Shaping an antibody interface against a YARHG domain protein

The target is a YARHG domain-containing protein from Aquificota, and the sequence used here may represent just one domain of it.

Target sequence: MRKLLFVLFLTLPALSKQIGITQEQFCHFSYTIYKGCYQRGLMPGVDCNTLSEGIKFGKGFNKKQVDYIKKSCKTGCFLGKNKFKLQSENVFVENCLK

The binder is an antibody Fv, made of the variable domains of a heavy chain (HC) and a light chain (LC).

Starting design: VH: QVQLVQSGAEVKKPGSSVKVSCKASGGSISDYGFSWVRQAPGQGLEWMGWIFPKYGMRNYAQKFQGRVIITADESSNTAYMELNSLKSEDTAVYYCAKAEKVRSENDDYYNTFTLDIWGQGTMVTVSS VL: DIVLTQTPLSLPVSLGDQASISCRSSQSLDDDDDDDSLHWYLQKPGQSPKLLIYKVSNRASGVPDRFSGSGSGTDFTLKISRVEAEDLGVYFCSQNYYLLHITFGAGTKLELK

Predicted structure:
């Protein structure tokens, strides 16, 4: 995904210094966490709250992003524990981008 | 068979809060998910939110974010829905409903759920 | 939110008629190779809603075979081959394409002419 960086680069030189992930990149990253937590949920003995609260965040995530990733992990883990089919990346990203 | 019995009708003033209870029998609320759905007089069904108590999972409709709190008390086998800052347009029958997981035809996984058991409804009237 | 548009909003019938109710989704509900998460509920007068059809075409326990559901993607239909008095009420379609989020159609009232 290069639209945000491309737009920032093309609109103003000062905006080219805003290095971060686009919303689409964030949603795809969140899917990776969701899927990983789903796989953990398929395993016996996993506590979904402990799993999601144990995620370590690097610099550059705001509170809304942290909350969304934790909820995504919790949801993925829940789906695994209940033997739901994992939703596709496209479906997850569509919901995330809304 | 699971049965859901809700608390009685309530009359509330604007700006106040209401907390409706939904007591399950014939099964533990820890084994199921529950939705809250409301119906204004002469209107359709409006989903408010969902709880799965065993996993601490909650999800609310965007319209009710910040006003609705859905909880469960496993010791009393009762789910609750609290709606704050009531307005006249919140006058409705409030239902609780049990989620039922539906299995995929193609494998041993579940791919959806439905609301298969409903409480009798609780009329909440917000009078000005 | 995914909007479900039901038509007609009111369906006057005579007993023994065939009835057809449409539910149209604001976006496709298709997800891979499985049946869509589109369900139908019936609310009889003075009663709570009851599950009628799940996953497009599957009848809930105790639902007579005169009820059938069909469709995919954005267009779904509920049919009643021969309307009986106990079929009168309001029919709602619902979806949970994203699984943990539910929306309902506005309802179709099946009523006597």
């Amino acid at each position: 995904m290069r639209k945000l960086l491309f737009v920032l680069f093309l609109t103003l030189p000062a905006l080219s210094k805003q290095i971060g992930i686009t919303q689409e990149q964030f949603c795809h990253f969140s899917y990776t966490i969701y899927k990983g937590c789903y796989q953990r949920g398929l395993m016996p003995g996993v506590d979904c709250n402990t799993l999601s609260e144990g995620i370590k965040f690097g610099k550059g995530f705001n509170k809304k992003q942290v909350d969304y990733i934790k909820k995504s992990c919790k949801t993925g883990c829940f789906l695994g524990k209940n033997k739901f089919k994992l939703q596709s990346e496209n479906v997850f990203v569509e919901n995330c981008l809304k | 068979q699971v049965q859901l019995v809700q608390s009685g009708a309530e009359v509330k003033k604007p700006g106040s809060s209401v907390k409706v209870s939904c007591k399950a029998s014939g099964g533990s609320i820890s084994d199921y998910g529950f939705s809250w759905v409301r119906q204004a007089p002469g209107q359709g069904l409006e989903w408010m939110g969902w709880i799965f108590p065993k996993y601490g999972m909650r999800n609310y409709a965007q319209k009710f974010q910040g006003r609705v709190i859905i909880t469960a008390d496993e010791s009393s086998n009762t789910a609750y829905m609290e709606l704050n800052s009531l307005k006249s347009e919140d006058t409705a029958v409030y239902y609780c409903a049990k989620a039922e997981k539906v299995r995929s035809e193609n494998d041993d996984y579940y791919n959806t759920f439905t609301l298969d058991i409903w409480g009798q409804g609780t009329m909440v009237t917000v009078s000005s | 939110d995914i909007v479900l548009t039901q038509t007609p909003l009111s369906l006057p019938v005579s007993l023994g008629d065939q009835a057809s109710i449409s539910c149209r989704s604001s976006q496709s509900l298709d997800d891979d190779d499985d049946d869509d998460s589109l369900h139908w509920y019936l609310q009889k007068p003075g009663q709570s809603p009851k599950l009628l059809i799940y996953k497009v075409s599957n009848r809930a326990s105790g639902v007579p075979d005169r009820f059938s559901g069909s469709g995919s993607g954005t267009d779904f239909t509920l049919k009643i081959s021969r309307v009986e008095a106990e079929d009168l009420g309001v029919y709602f379609c619902s979806q949970n394409y994203y699984l943990l989020h539910i929306t309902f159609g506005a309802g179709t009232k099946l009523e006597l002419k």

The site spans a helical surface, including Tyr34, Lys71, Lys74, Thr75, Phe78, Leu79 and Asn82, and the adjoining loop from Lys83 to Ser88. It mixes exposed hydrophobic side chains with lysines. Binder residues are marked HC or LC and numbered sequentially along each chain, while unmarked residues belong to the target.

Every structure and outcome here is computed, so the verdicts reflect predicted interfaces and not measured affinities. Each trial applies swaps to the best design so far, called the parent.

Trial 1 combines HC M57L, R58T and Y109S with LC L99I, and the result is a better predicted binder. In CDR-H2, HC Leu57 keeps methionine's contacts with Lys74 and Phe78 but not Thr75. HC Thr58 makes a backbone hydrogen bond to Lys71, which the arginine only grazed, so removing a positive charge near this lysine may help. HC Ser109 retains Lys85 but gives up the tyrosine's contacts with Lys83 and Phe84. LC Ile99 stays against Phe84 and trades Leu79 for Gln87, while the salt bridge to Lys85 passes from HC Asp107 to LC Asp32. No swap can be credited alone, and all four carry forward.

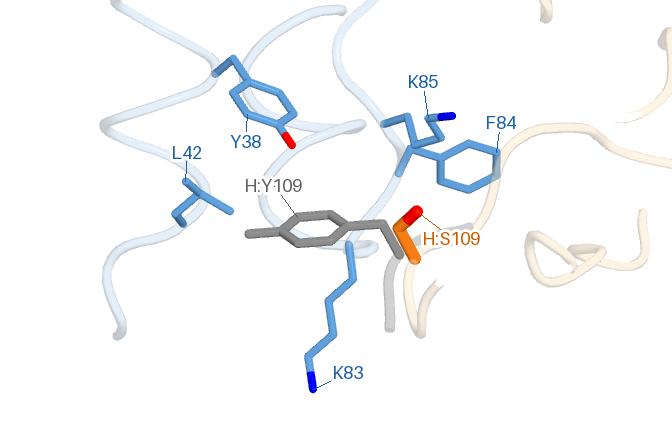
HC Y109S near Lys83, Phe84 and Lys85, with the old side chain in gray, the new one in orange and target residues in blue. Only one of the repeated predictions is pictured each time, with dashes for its possible hydrogen bonds; the text counts only contacts that most of the models share.

Trial 2, with HC G56E, L57E and S109Y, ranks worse. HC Glu56 lacks the backbone hydrogen bond that glycine made to Lys74, and HC Glu57 touches Phe78 but no longer Lys74. HC Tyr55 also loses its hydrogen bond to Asn82. Restoring tyrosine at HC 109 recovers contacts with Lys83 and Phe84 without rescuing the design. Acidic residues might seem natural partners for this lysine-rich helix, but a carboxylate is probably a poor neighbor for the Phe78 ring. The parent stays.

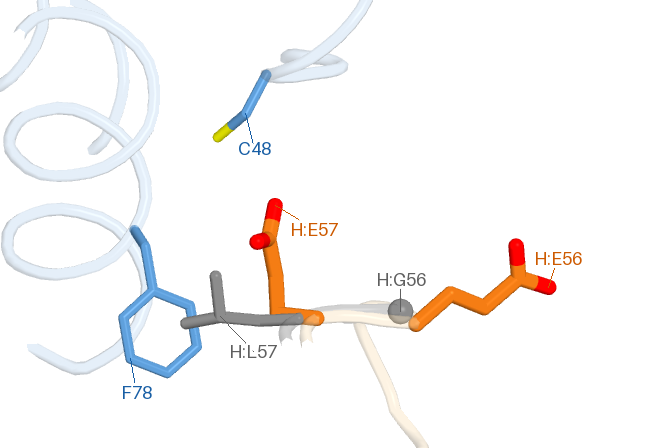
HC L57E and G56E near Cys48 and Phe78, with the old binder laid onto the new pose.

Trial 3 introduces HC G56D, R103E and N106S and ranks better. HC Asp56 preserves the backbone hydrogen bond to Lys74, HC 103 has no steady contact before or after, and HC Ser106 just brushes Lys83. The pose shifts, bringing HC Trp50 against Phe78, HC Tyr55 against Cys48 and HC Leu57 against Lys71. In exchange, HC Asn59 lets go of Lys71 and HC Tyr110 of Lys83. The gain may come from this reseating or from added negative charge facing a basic site. This design becomes the parent.

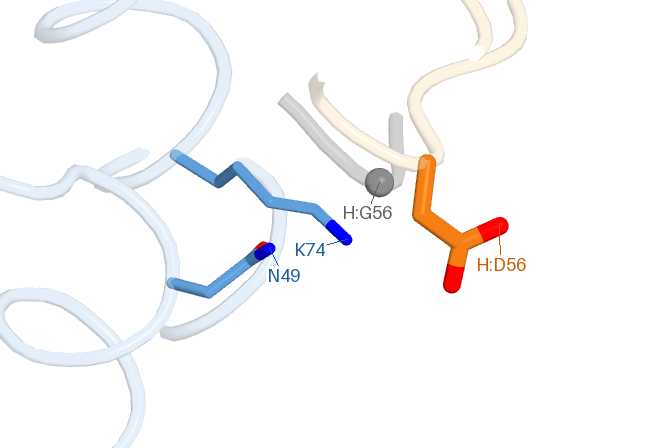
HC G56D beside Asn49 and Lys74.

In trial 4, HC L57M, HC Y110S and LC L100V together give a far poorer predicted binder. In the parent, HC Leu57 lies across Lys71, Lys74, Thr75 and Phe78, HC Tyr110 rests against Phe84 and Lys85, and LC Leu100 meets Thr75, Leu79 and Gln87. The variant has no reliably modelled pose, so its contacts cannot be read. Methionine was accommodated at HC 57 in the starting design, which makes the lost aromatic ring at HC 110 a reasonable suspect, though an unproven one. The swaps are dropped.

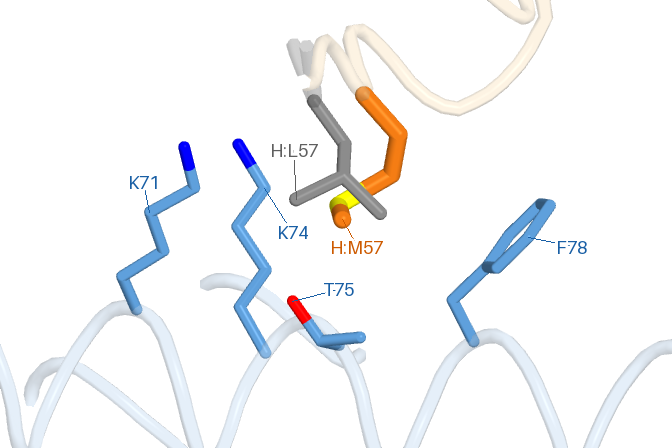
HC L57M with Lys71, Lys74, Thr75 and Phe78.

Trial 5 makes HC K54S, L57S, T58P and Y110H, and it ranks far worse. HC Pro58 retains the backbone bond to Lys71, HC His110 still meets Phe84 and Lys85, and HC Ser54 loses only a faint touch on Asn49. The conspicuous change is HC Ser57, which leaves Phe78 and Lys74 and merely skims Lys71 and Thr75. Its neighbors loosen too: HC Tyr55 loses Cys48 and its bond to Asn82, and HC Asp56 its bond to Lys74. Serine seems too small to support CDR-H2 against the helix. The parent is kept.

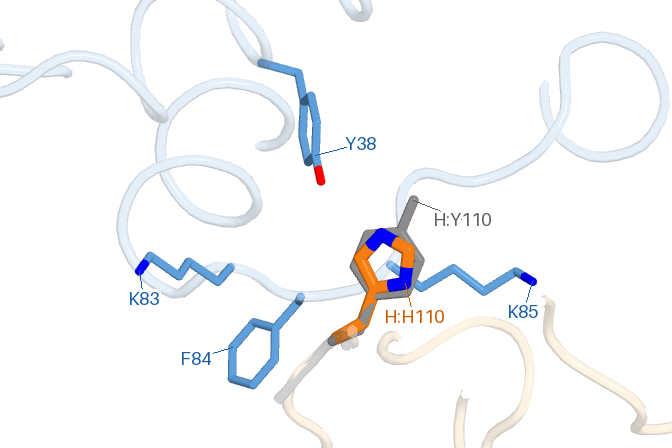
HC Y110H near Lys83, Phe84 and Lys85.

A poorer predicted binder comes from trial 6, which swaps in HC K54S, L57T, E100K and D107E. HC Thr57 reaches only Phe78, and HC Tyr55 slips off Cys48. HC Glu107 keeps aspartate's backbone bond to Lys83, while HC Ser54 and HC Lys100 make no steady contact. A new salt bridge from HC Asp56 to Lys74 is not enough to compensate. The shorter side chain at HC 57 and the charge reversal at HC 100 are both plausible costs, and nothing is retained.

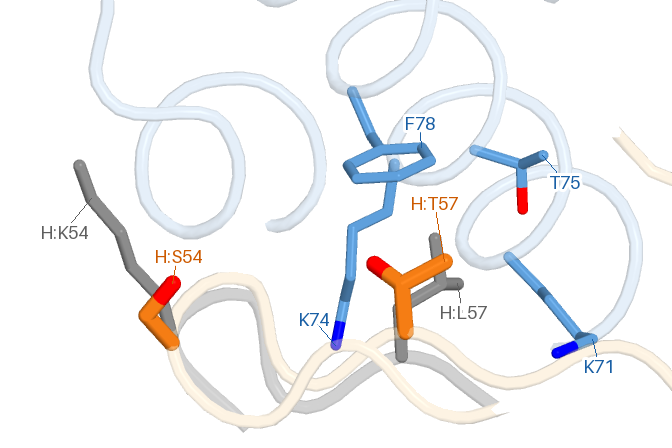
HC L57T and K54S with Lys71, Lys74, Thr75 and Phe78.

Trial 7 tests LC L100T alone and ranks about level with the parent. Threonine gives up leucine's contact with Leu79 and only brushes Thr75 and Gln87. Since so little changes in the ranking, hydrophobic bulk appears dispensable at this CDR-L3 position. Leucine remains in the parent.

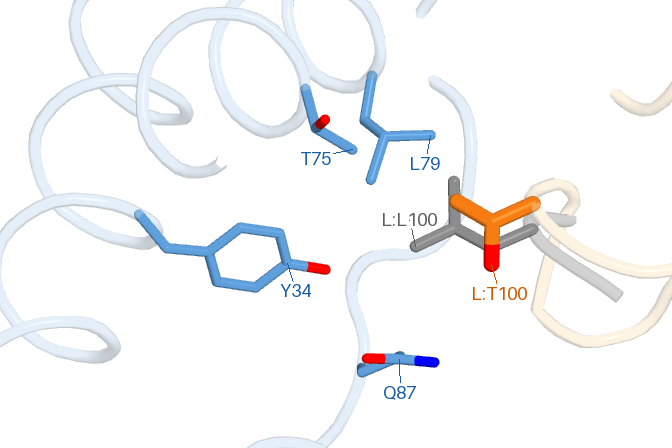
LC L100T among Tyr34, Thr75, Leu79 and Gln87.

Trial 8 brings together HC S109N, HC F113L and LC Y97F, and the design ranks worse. HC Leu113 sits more closely against Phe84 than phenylalanine did, but HC Asn109 loses a slight contact with Lys83 and LC Phe97 draws back from Lys85. LC Tyr98 also leaves Lys85, HC Trp50 leaves Phe78, and LC Leu100 trades Thr75 for Phe78. These losses apparently outweigh the gains, which include a backbone bond from HC Lys54 to Asn49. The parent stands.

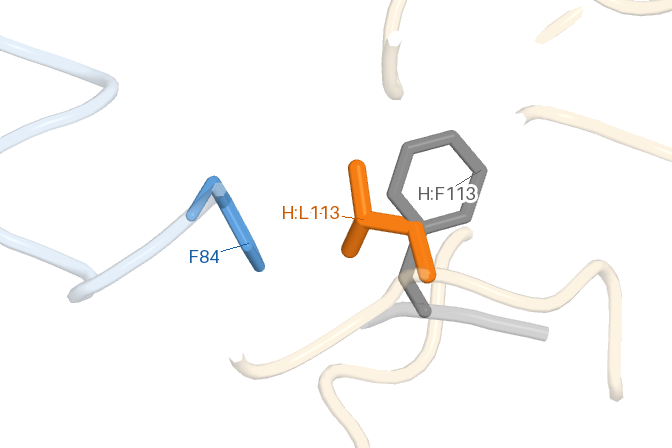
HC F113L beside Phe84.

With HC K54S, L57S, A99M and S104G, trial 9 is a far poorer predicted binder. HC Ser57 contacts Phe78 alone, abandoning Lys71, Lys74 and Thr75, and HC Ser54 no longer brushes Asn49. HC 99 and 104 have no steady target contact in either form, although they could affect the shape of CDR-H3. The result echoes trial 5 and again suggests that HC 57 needs leucine's reach, with the caution that HC K54S is present both times. These swaps are discarded.

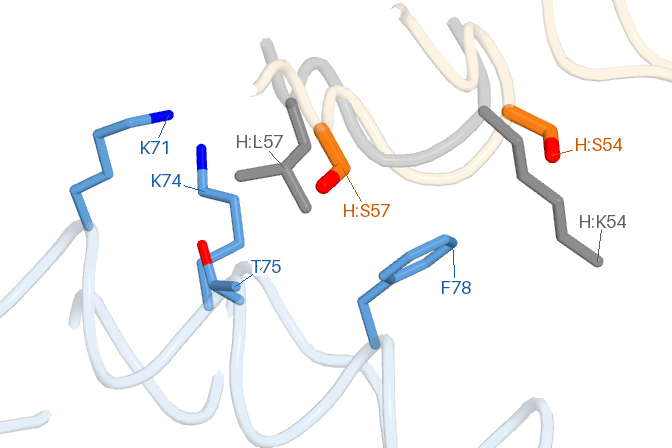
HC L57S and K54S with Lys71, Lys74, Thr75 and Phe78.

Trial 10 joins HC Y55F and T58W with LC H101Q and ranks far worse. HC Phe55 still lies against Cys48, Phe78 and Lys81, but without a hydroxyl it loses the hydrogen bond to Asn82. HC Trp58 keeps the backbone bond to Lys71. Contacts from HC Trp50 to Phe78, HC Lys101 to Asn82 and HC Asn111 to Lys83 fall away. A hydrogen bond from LC Gln101 to Asn95 and extra packing by HC Phe113 and LC Tyr97 do not offset this. The missing hydroxyl or the bulky tryptophan could be responsible, and the parent is unchanged.

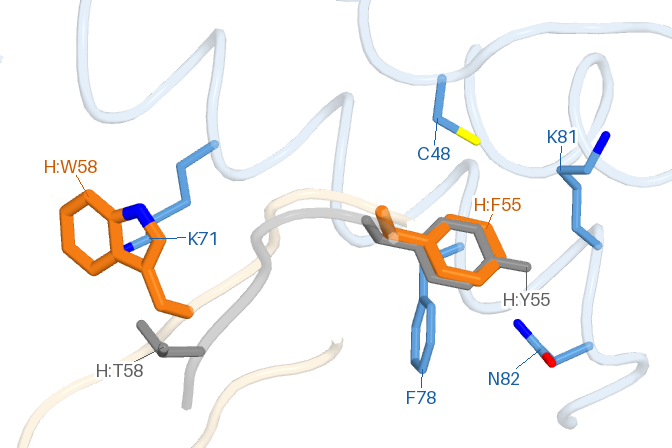
HC Y55F and T58W with Cys48, Lys71, Phe78, Lys81 and Asn82.

The single swap HC S109Q in trial 11 leaves the ranking essentially unchanged. Glutamine, like serine, only grazes Lys83. In this pose the position seems peripheral, so a longer polar side chain finds nothing to add. Serine stays.

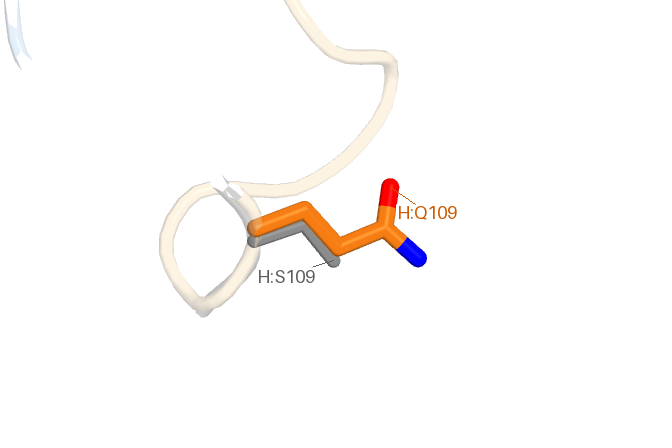
HC S109Q, with no target residue close enough to be drawn.

LC Y98I, the only swap in trial 12, ranks worse. Tyrosine spans Lys85, Gln87 and Val91, whereas isoleucine touches Gln87 alone, and LC Leu100 loses Leu79 as well. A broad aromatic ring evidently covers this stretch better than a short branched side chain. Tyrosine is retained.

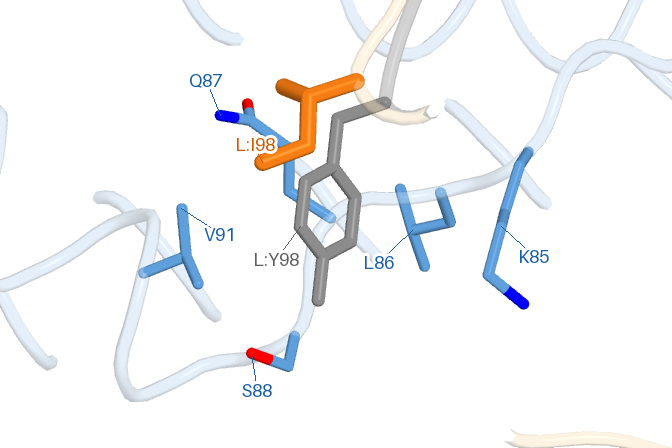
LC Y98I near Lys85, Leu86, Gln87, Ser88 and Val91.

Trial 13 combines HC K54S, D56G and T112S with LC D36T, yielding a poorer predicted binder. HC Gly56 keeps only a faint contact with Lys74 in place of the backbone bond, and the other swapped positions remain marginal or out of contact. The pose shifts, partly undoing trial 3: HC Asn59 and HC Tyr110 regain their bonds to Lys71 and Lys83, while HC Trp50 leaves Phe78. HC Ser106 gains a bond to Lys85, but HC Leu57 loses Thr75 and HC Lys101 its bond to Asn82. This is consistent with HC Asp56 favoring the parent's pose, which is kept.

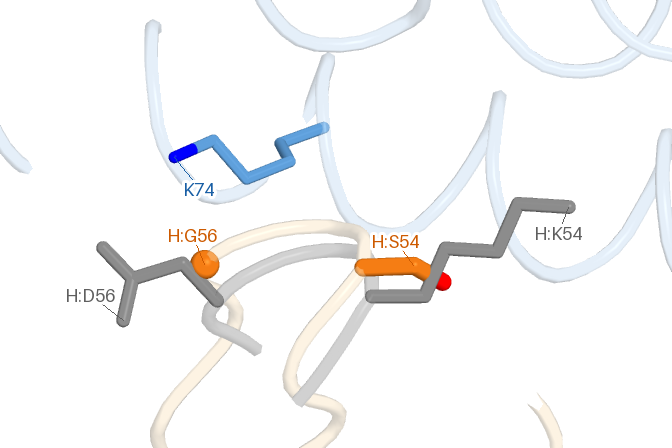
HC D56G and K54S with Lys74.

Trial 14 makes the lone swap LC L100Q and produces a better predicted binder. Glutamine gives up Leu79, holds Thr75 and Gln87, and adds a hydrogen bond to Tyr34. Elsewhere, HC Thr58 gains a side-chain bond to Lys71, HC Phe113 settles against Phe84, and LC Tyr98 reaches Leu86. Comparison with the neutral threonine swap suggests that polarity alone is insufficient, and that the side chain must also be long enough to reach Tyr34. This design becomes the parent.

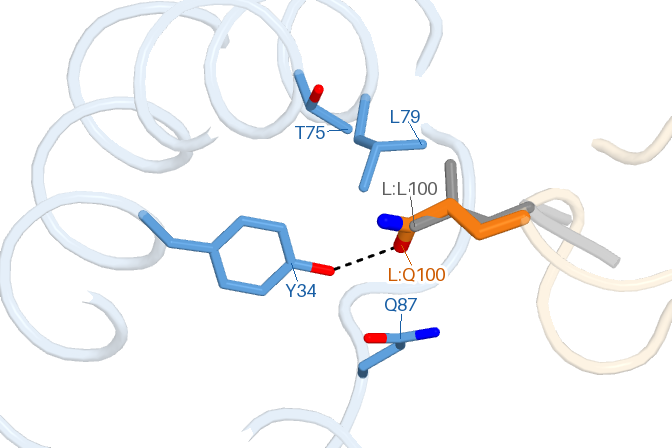
LC L100Q among Tyr34, Thr75, Leu79 and Gln87.

In trial 15, LC I99M ranks worse. Isoleucine nestles among Phe78, Leu79 and Phe84, while methionine keeps the latter two and misses Phe78. HC Thr58 also loses its side-chain bond to Lys71. A compact branched residue appears to fit this hydrophobic patch better than a flexible linear one, so isoleucine stays.

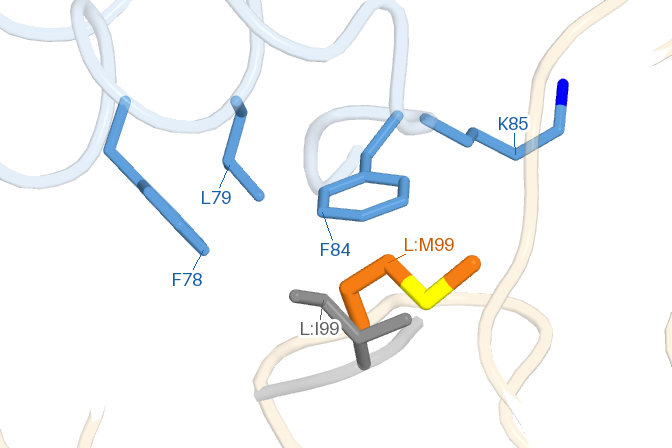
LC I99M near Phe78, Leu79, Phe84 and Lys85.

The best design overall is that of trial 14, which ranks far better than the start and has a confidently predicted interface. It carries HC G56D, M57L, R58T, R103E, N106S and Y109S, with LC L99I and L100Q.

Final design: VH: QVQLVQSGAEVKKPGSSVKVSCKASGGSISDYGFSWVRQAPGQGLEWMGWIFPKYDLTNYAQKFQGRVIITADESSNTAYMELNSLKSEDTAVYYCAKAEKVESESDDSYNTFTLDIWGQGTMVTVSS VL: DIVLTQTPLSLPVSLGDQASISCRSSQSLDDDDDDDSLHWYLQKPGQSPKLLIYKVSNRASGVPDRFSGSGSGTDFTLKISRVEAEDLGVYFCSQNYYIQHITFGAGTKLELK

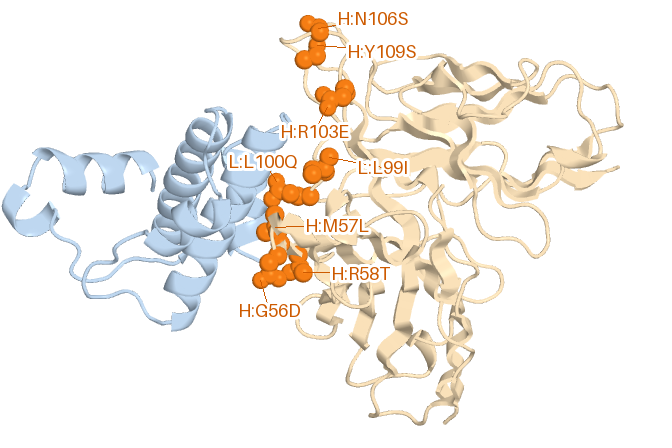
The final complex, with the target in pale blue, the binder in pale orange and side chains that differ from the start as orange spheres.

The predictions favor a binder that encloses Phe78 and Phe84 with aromatic and branched hydrophobic side chains. HC Trp50, Phe52, Tyr55 and Leu57 surround Phe78, HC Tyr110 and Phe113 meet Phe84, and LC Ile99 bridges the two. Around this core they favor well-placed polar groups: HC Tyr55 and Lys101 at Asn82, HC Asp56 and Thr58 along Lys74 and Lys71, LC Asp31 at Lys85, and LC Gln100 at Tyr34. Single swaps give the firmest support, pointing to tyrosine at LC 98, isoleucine at LC 99 and glutamine at LC 100, with some freedom at HC 109. Combined swaps argue more tentatively against small or acidic residues at HC 57, replacing the tyrosines at HC 55 and 110, and accepting a new salt bridge at the expense of packing along the helix.